Design review of an antibody Fv against PqqA binding protein

The target was PqqA binding protein, with this sequence: MAQQDIYQLRRGWRLQWEAIQGCHVILYPEGMVKLSTTAGAILEQVDGRQSVADIIATLQRRYPGAETLTDDVVQFIEEARSNGWLTVKEVHCG

The starting Fv, its heavy (H:) and light (L:) chains each numbered sequentially, was: VH: EVQLQESGPGLVKPSQSLSLTCTVTGYSGTLLYYWNWLRQLPGNKLEWMGYILFDGNTLYNPSLKRRISITRDTSKNQFFLQLNSVTTEDTATYYCARGWIFSIGTFLYWGQGTSVTVSS VL: DIQMTQTTSSLSASLGDRVTISCRASQDVRNLLNWYQQKPDGTVKLLIYYASKLQSGVPSRFSGSGSGTDYSLTISNLDQDDIATYFCQQLFNDPVTFGGGTKLEIK

Modelled complex:
């Protein structure tokens, strides 16, 4: 996974704030995933426009004491991709 | 691989405090994970006790009536349980567990468990 | 708190059998339900998450099903390694809660 890559949620899946749960959830056809506050914060940045590097930079400003932040975001994106939550956005390169 | 190991005294007297340590190896200090304490009471009664995030935010089971404190030492990759004013009803096997990266209520990695008896 | 009920506390079966363990929630948990295996030595591992999704490294003879308030874990082709106690767990509301467990023995 390259930090210049851009990711988006799998088609048909969406991030939603659940007021009753007090957290973000991912909605998918068979059910939902309840997210931690931090996982929700990462997924809010996954918009199909920001690179992984952009997301890390944004979260570093928000969590300045988090020494392992880069590694954690990279691992989150990798695991989310391998579990089918995220897809790499197509990039037109010549 | 991630491994968790509980340690602490196996015997505590009533009205004292129970203190346990969970040591994490194989992967250090993650922003995304919640570090949980659970216990198994007699009769296979599994109970989630609470968690701590890397930033110090905690959530506790209301059933523990504010007797519980969970803390973390990020420099040692450890987190701690303190349960105050224990009674014989706190006799259990205690587990530490790491939450799964996508969900705060899914316990992917568990320690081996440590038995604690509360007795005079 | 959401109460999780496993009415069968103990179950005996033979090698090669297919067994089903039931779990009922006191309210709809919208498939936010996990299954765990606790071996006799106390070791605990996640088997099924979100009602039906198989955790990595878990044999495919384990499966989960159900919705709403009623959920099941099925173990096909029962193996000696499957001797354990099985717990369901809801994660829909805090605090997360567990069923009372179903102990599986080989006769």
């Amino acid at each position: 996974m390259a930090q210049q890559d851009i990711y988006q949620l799998r088609r048909g899946w969406r991030l939603q704030w659940e007021a009753i749960q007090g957290c973000h959830v991912i909605l998918y056809p068979e059910g939902m995933v309840k997210l931690s506050t931090t996982a929700g914060a990462i997924l809010e940045q996954v918009d199909g426009r920001q690179s992984v590097a952009d997301i890390i930079a944004t979260l570093q400003r928000r969590y300045p004491g988090a020494e392992t932040l880069t590694d954690d975001v990279v691992q989150f994106i990798e695991e989310a991709r391998s579990n089918g939550w995220l897809t790499v956005k197509e990039v037109h390169c010549g | 691989e991630v491994q968790l190991q509980e340690s602490g005294p196996g015997l505590v007297k009533p009205s004292q405090s129970l203190s346990l340590t969970c040591t994490v190896t194989g992967y250090s200090g993650t922003l995304l994970y919640y570090w949980n304490w659970l216990r198994q009471l007699p009769g296979n009664k599994l109970e989630w006790m609470g968690y701590i995030l890397f930033d110090g935010n905690t959530l506790y089971n209301p059933s523990l009536k504010r007797r519980i404190s969970i803390t973390r030492d990020t420099s040692k990759n450890q987190f701690f349980l303190q349960l105050n004013s224990v009674t014989t009803e706190d006799t259990a096997t205690y587990y530490c567990a790491r939450g799964w990266i996508f969900s705060i209520g899914t316990f992917l990695y568990w320690g081996q468990g440590t038995s604690v008896t509360v007795s005079s | 708190d959401i109460q999780m009920t496993q009415t069968t506390s103990s179950l005996s079966a033979s090698l090669g059998d297919r067994v089903t363990i039931s779990c009922r929630a006191s309210q709809d948990v919208r498939n936010l339900l996990n299954w765990y295996q606790q071996k006799p030595d106390g070791t605990v591992k996640l088997l099924i998450y979100y009602a039906s999704k198989l955790q990595s490294g878990v044999p495919s003879r384990f499966s989960g099903s159900g919705s709403g308030t009623d959920y099941s874990l099925t173990i096909s082709n029962l193996d000696q390694d499957d001797i354990a106690t099985y717990f369901c767990q809801q994660l829909f509301n805090d605090p997360v809660t567990f069923g009372g467990g179903t102990k599986l023995e080989i006769k």

All structures, and all gains, losses and neutral effects, were computational estimates rather than measurements.

Trial 1 made the mutation F to Y at position L:92, and the variant was predicted to bind on par with the baseline, then the starting design. L:F92 had grazed Q21 and K34 (unprefixed residues are the target's), and the tyrosine only grazed K34. The added hydroxyl found no partner, while contacts elsewhere were both gained and lost. The mutation was not kept.

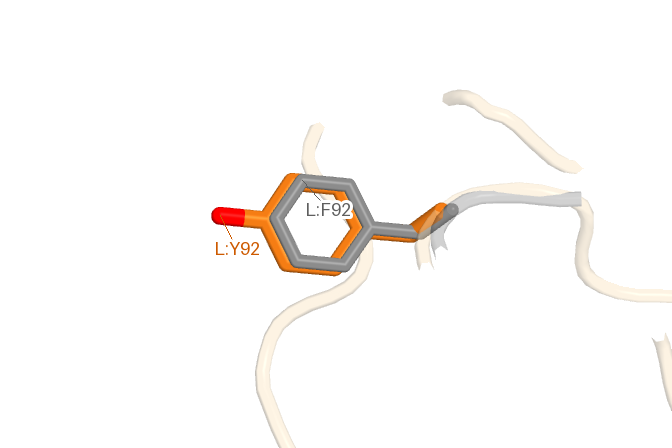
F to Y at position L:92, with the old binder laid onto the new pose and no target residue near enough to draw; close-ups show old side chains in gray, new ones in orange and target residues in blue. Only one of the repeated predictions is pictured each time, with dashes for its possible hydrogen bonds; the text goes by what most predictions agree on, which may be fewer bonds.

Trial 2 grafted L to T at position L:91 and N to L at position L:93 onto the baseline, loosening its predicted grip. These CDR-L3 residues had lain just within reach of K34 and Q21, respectively. The variant could not be placed reliably on the target, and such faint original contacts did not explain the loss.

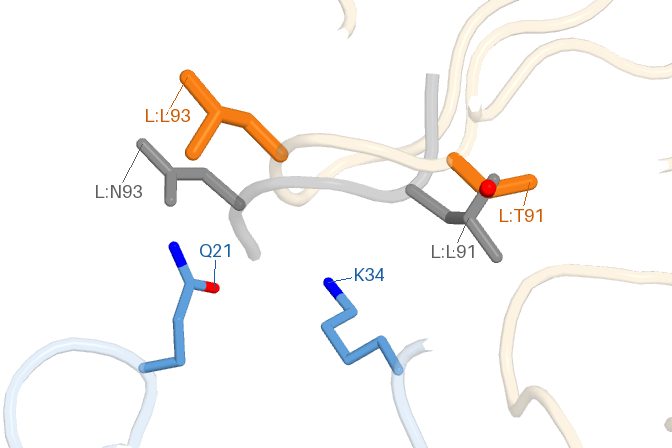
L to T at position L:91 and N to L at position L:93, with target Q21 and K34.

In trial 3, G to L at position H:29, Y to S at position H:33 and F to E at position L:92 rendered the binder less potent in the prediction. H:G29 had brushed T68 and D72, H:Y33 had brushed Q75 and E79, and L:F92 had been similarly peripheral. No dependable pose emerged. Losing a flexible glycine or two aromatic rings might have disturbed the loops.

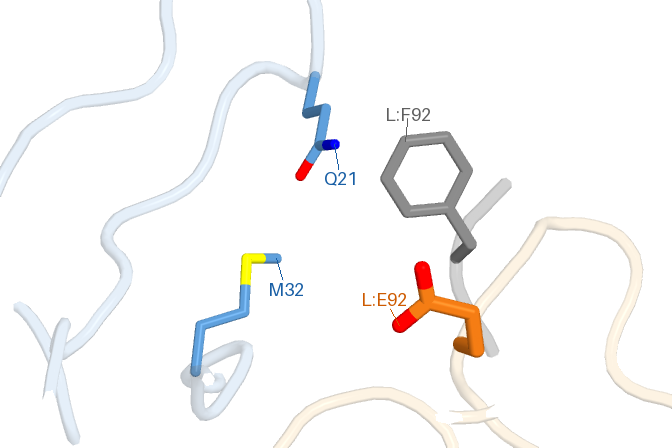
F to E at position L:92, with target Q21 and M32.

Trial 4 combined Y to F at position H:27, F to I at position H:102 and D to N at position L:94, leaving computed target engagement comparable to the baseline. H:27 lost its hydrogen bonds to D72 and Q75 along with its hydroxyl, and L:94 lost its salt bridge to K34 along with its charge. H:I102 still lay against E79, A80 and W85, giving up F76 but gaining a backbone hydrogen bond with S36. New contacts elsewhere, including a hydrogen bond from L:Y49 to N83, may have offset the losses. The baseline stayed.

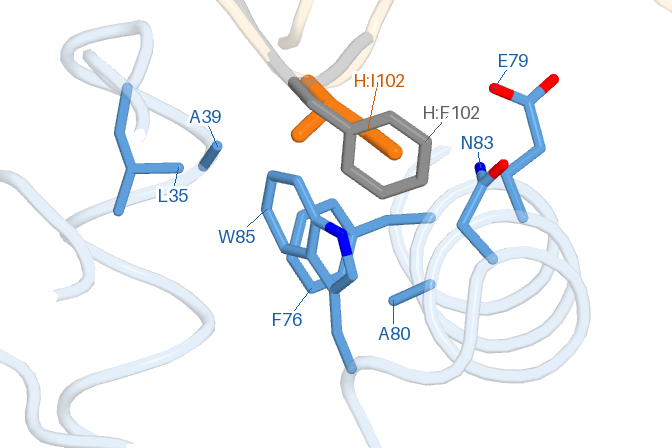
F to I at position H:102, with target residues including F76, E79, A80 and W85.

With G to S at position H:29, Y to W at position H:34 and L to P at position L:91 in place, trial 5 gave weaker predicted binding. H:Y34 had rested on S36, while the other two had only skimmed the target. The variant had no reliable pose. A larger ring or altered backbone preferences could have been responsible.

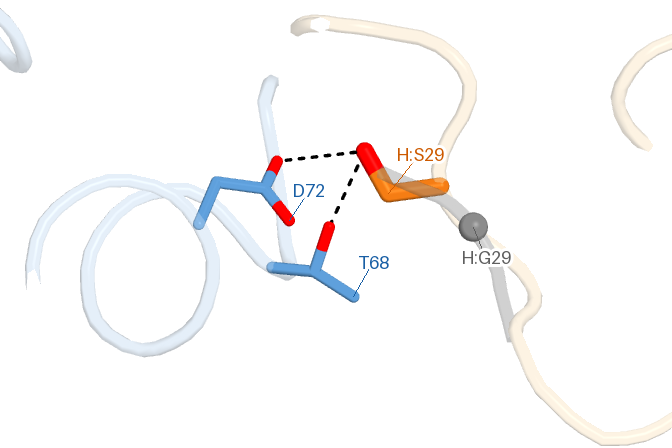
G to S at position H:29, with target T68 and D72.

The trial 6 variant, with S to N at position H:103, L to F at position L:32 and F to Y at position L:92, was expected to bind more strongly than the baseline. The pose shifted. H:103 went from grazing K34 to pairing with it backbone to backbone, and H:I101 paired likewise with S36. L:F32 extended the leucine's contact with M32 to V33 and K34, while L:Y92 settled against Q21 and hydrogen bonded to K34 through its backbone.

Strand backbones offer regularly spaced hydrogen bond partners, so a closer fit along this target strand plausibly drove the gain. The tyrosine alone had been neutral, which pointed to the other mutations or to the combination. All three entered the baseline.

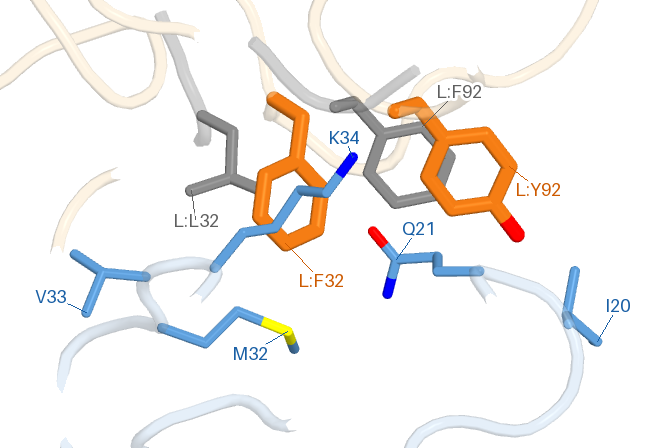
L to F at position L:32 and F to Y at position L:92, with target I20, Q21, M32, V33 and K34.

Trial 7 added I to T at position H:101 and Y to R at position L:50, and the modelled grip loosened sharply. H:I101 had bonded to S36 and nestled against T38 and A39, and L:Y50 had covered G31 and M32. No credible pose remained. Both mutations put more polar side chains against small or nonpolar residues, a possible cause.

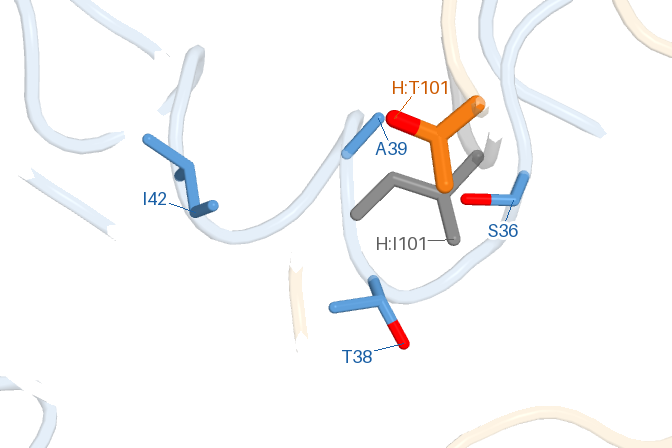
I to T at position H:101, with target S36, T38, A39 and I42.

In trial 8, W to R at position H:100 and Y to F at position L:92 made the binder far less potent by prediction. H:W100 had hydrogen bonded to E79 and leaned on W85, and L:Y92 had engaged Q21 and K34. The complex could not be modelled with confidence. Arginine might pair with E79 but would be a poor replacement for the broad indole ring, although that mutation was not tested alone.

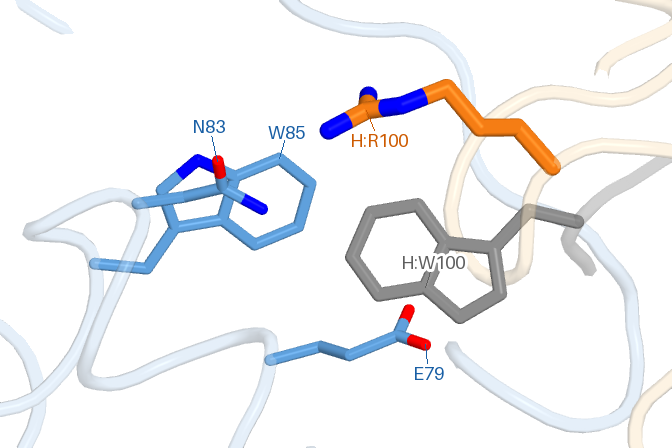
W to R at position H:100, with target E79, N83 and W85.

Trial 9 introduced L to Y at position H:32 and L to F at position L:91, greatly reducing computed engagement. H:L32 had fitted against the helix bearing D72, Q75 and F76, and the backbone of L:L91 had bonded to K34. With no trustworthy pose to inspect, crowding by the larger rings remained a conjecture.

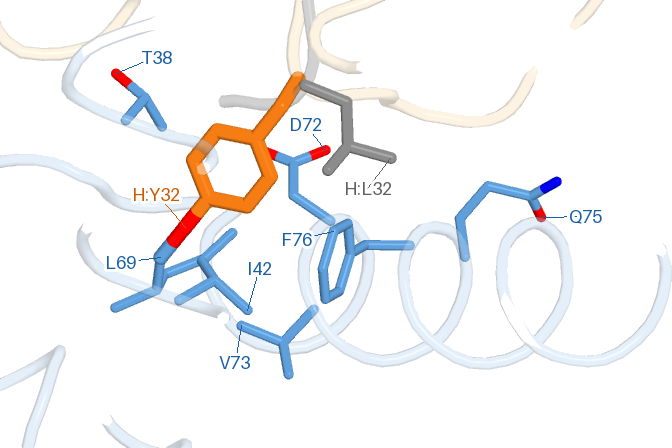
L to Y at position H:32, with target residues including D72, Q75 and F76.

With L to M at position H:31, I to S at position H:101 and I to P at position H:104, trial 10 gave much weaker predicted binding. H:L31 had sat among T38, I42, L69 and D72, while the isoleucines had held the stretch from K34 to A39. The variant found no convincing placement. Serine gave up nonpolar bulk, and proline lacks the amide hydrogen used in backbone pairing, so either could have undermined CDR-H3.

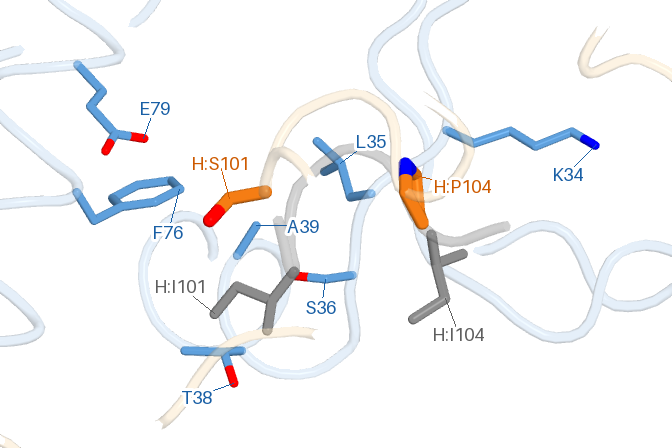
I to S at position H:101 and I to P at position H:104, with target residues including K34, L35, S36, T38 and A39.

The trial 11 variant, D to E at position H:55, was predicted to bind more strongly than the baseline. The aspartate in CDR-H2 had touched Y63, and the glutamate kept that contact while adding a hydrogen bond to T38. The extra methylene probably brought the carboxylate within reach of the threonine. The backbone of H:G29 also gained a bond to T68. The mutation was carried forward.

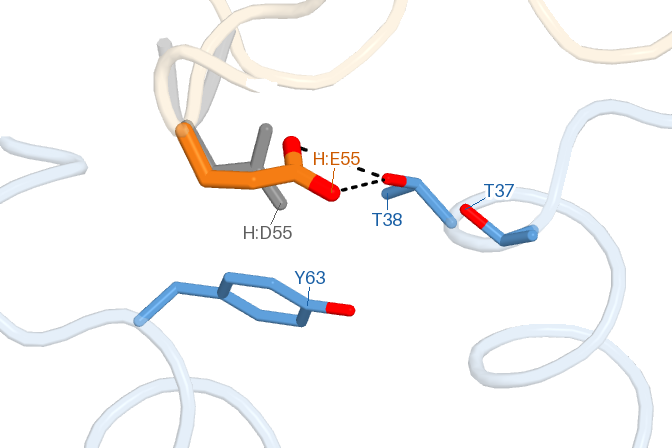
D to E at position H:55, with target T37, T38 and Y63.

Trial 12 grafted on T to D at position H:30, which severely loosened the predicted grip. H:T30 had hydrogen bonded to D72, whereas the aspartate only skimmed T68 and D72. The neighbouring bond from H:G29 to T68 also vanished. Replacing a hydroxyl donor with a carboxylate beside an acidic residue likely traded a hydrogen bond for repulsion.

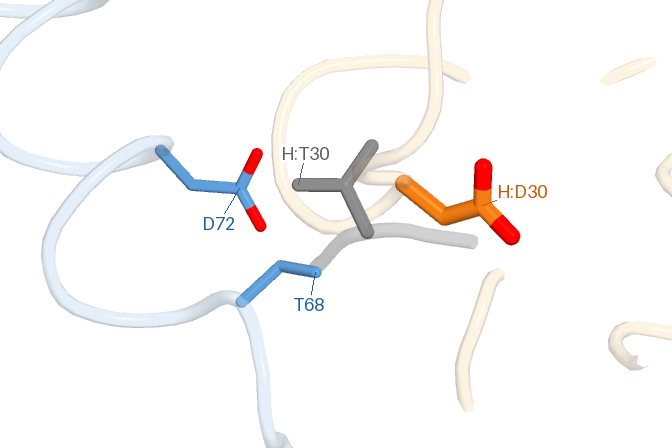
T to D at position H:30, with target T68 and D72.

In trial 13, N to D at position H:57, F to E at position L:32 and Y to E at position L:92 left the binder with far lower predicted potency. H:N57 had only brushed T37, but L:F32 had covered M32, V33 and K34, and L:Y92 had rested on Q21. No reliable pose was found. Even with K34 nearby, added negative charge apparently could not replace the aromatic contacts.

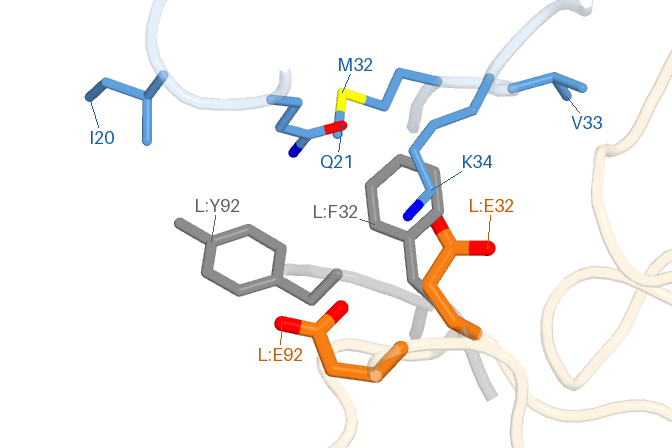
F to E at position L:32 and Y to E at position L:92, with target I20, Q21, M32, V33 and K34.

Trial 14 paired L to D at position H:108 with N to L at position L:93, and computed engagement improved. H:108 had no lasting target contact before or after. L:N93 had grazed I20, whereas the leucine lay against I20 and Q21. The backbone of L:Y92 gained a bond to Q21, and L:D94 recovered its salt bridge with K34.

Nonpolar contact with I20 was the most visible explanation, but an indirect effect of H:D108 could not be excluded. The same leucine had been part of the weaker trial 2 variant, so its partner mutation or the pose evidently mattered. Both mutations joined the baseline.

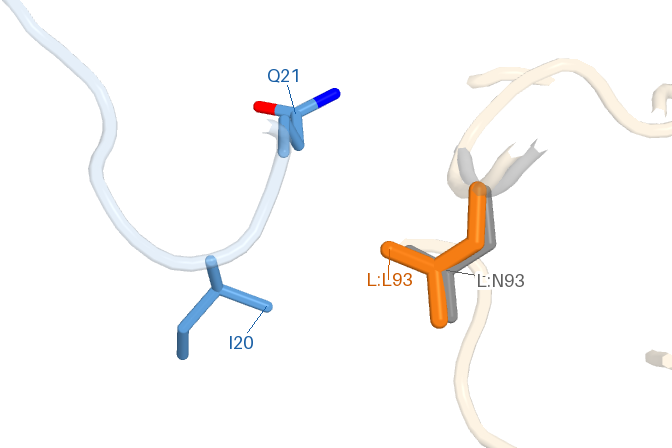
N to L at position L:93, with target I20 and Q21.

With L to H at position H:31, W to Y at position H:100 and F to I at position L:32, trial 15 produced far weaker modelled binding. H:L31 had contacted T38, I42, Y63 and D72, H:W100 had engaged E79 and W85, and L:F32 had spanned Q21, M32 and K34. The variant could not be positioned with confidence. A polar histidine or reduced aromatic surface might each have contributed.

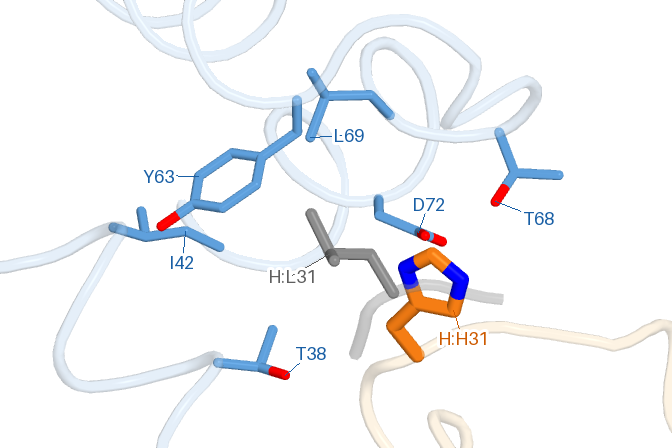
L to H at position H:31, with target residues including T38, I42, Y63 and D72.

The trial 16 variant, with E to R at position H:55 and Y to T at position L:92, was expected to bind much more weakly than the baseline. H:E55 had engaged T38 and Y63, and L:Y92 had engaged Q21. No dependable pose resulted. Reversing the charge at H:55 and removing the ring at L:92 were both plausible causes.

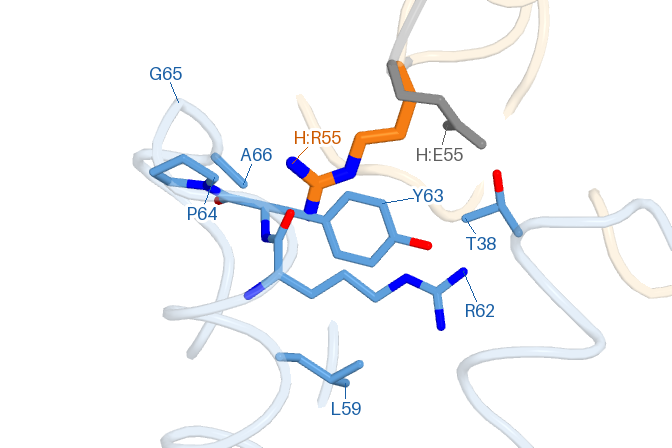
E to R at position H:55, with the variant laid onto the earlier design's pose and target residues including T38, R62 and Y63.

Trial 17 added I to P at position H:104 and Y to F at position L:92, and the predicted grip became much looser. The proline still touched K34, L35 and S36 but lost the isoleucine's backbone pairing with K34. L:F92 stayed against Q21, with its backbone bond moving from Q21 to K34, and H:E55 lost its bond to T38. The two aromatics had performed alike in trial 1, making proline the likelier cause, though that comparison preceded the pose shift.

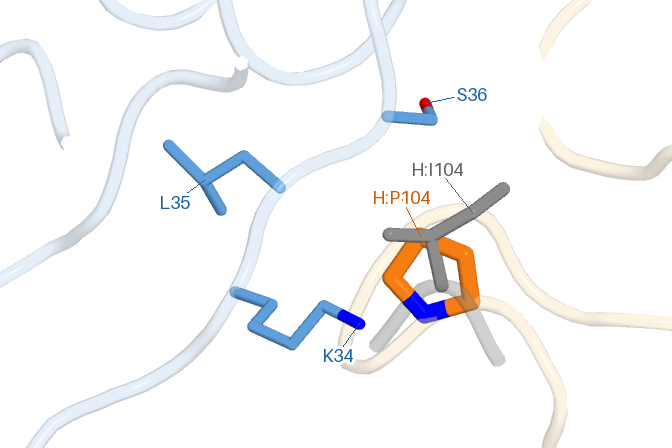
I to P at position H:104, with target K34, L35 and S36.

In trial 18, E to I at position H:55 rendered the binder far less potent in the prediction. The isoleucine only grazed T38, losing both the hydrogen bond and the contact with Y63. The bonds from H:Y33 to Q75 and H:W100 to E79 also disappeared. Taken with trial 11, this suggested that the site needed a hydrogen bond acceptor with sufficient reach.

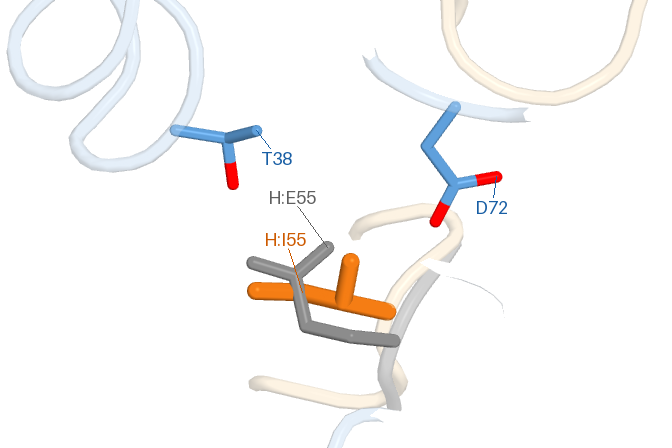
E to I at position H:55, with the old binder laid onto the new pose and target T38 and D72.

The best design came from trial 14 and carried the mutations of trials 6, 11 and 14. It was predicted to bind far better than the start, with moderate confidence in its interface. Its sequence was: VH: EVQLQESGPGLVKPSQSLSLTCTVTGYSGTLLYYWNWLRQLPGNKLEWMGYILFEGNTLYNPSLKRRISITRDTSKNQFFLQLNSVTTEDTATYYCARGWIFNIGTFDYWGQGTSVTVSS VL: DIQMTQTTSSLSASLGDRVTISCRASQDVRNFLNWYQQKPDGTVKLLIYYASKLQSGVPSRFSGSGSGTDYSLTISNLDQDDIATYFCQQLYLDPVTFGGGTKLEIK

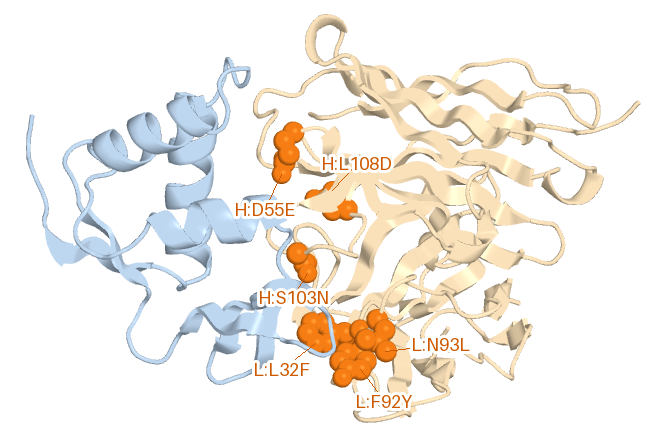
The whole final complex, with the target in pale blue, the binder in pale orange and side chains that differ from the start as orange spheres.

The predictions favored a binder whose CDR-H3 paired with the target backbone at K34 and S36, through H:I101, H:N103 and H:I104. Large nonpolar side chains surrounded that pairing, with H:F102 among L35, A39, I42, L43, F76 and W85, H:W100 against E79 and W85, and H:L31 and H:L32 against the helices. The light chain supplied aromatics at L:32, L:50 and L:92 over G31, M32, K34 and Q21, a leucine at L:93 beside I20, and an aspartate at L:94 facing K34.

The clearest preferences, each resting on single mutations, were for glutamate over aspartate or isoleucine at H:55, reaching T38, and threonine over aspartate at H:30, near T68 and D72. On the less direct evidence of combined mutations, the predictions also disfavored proline at H:104, polar replacements at H:101, larger rings at H:32 or L:91, and charges in place of the interface aromatics.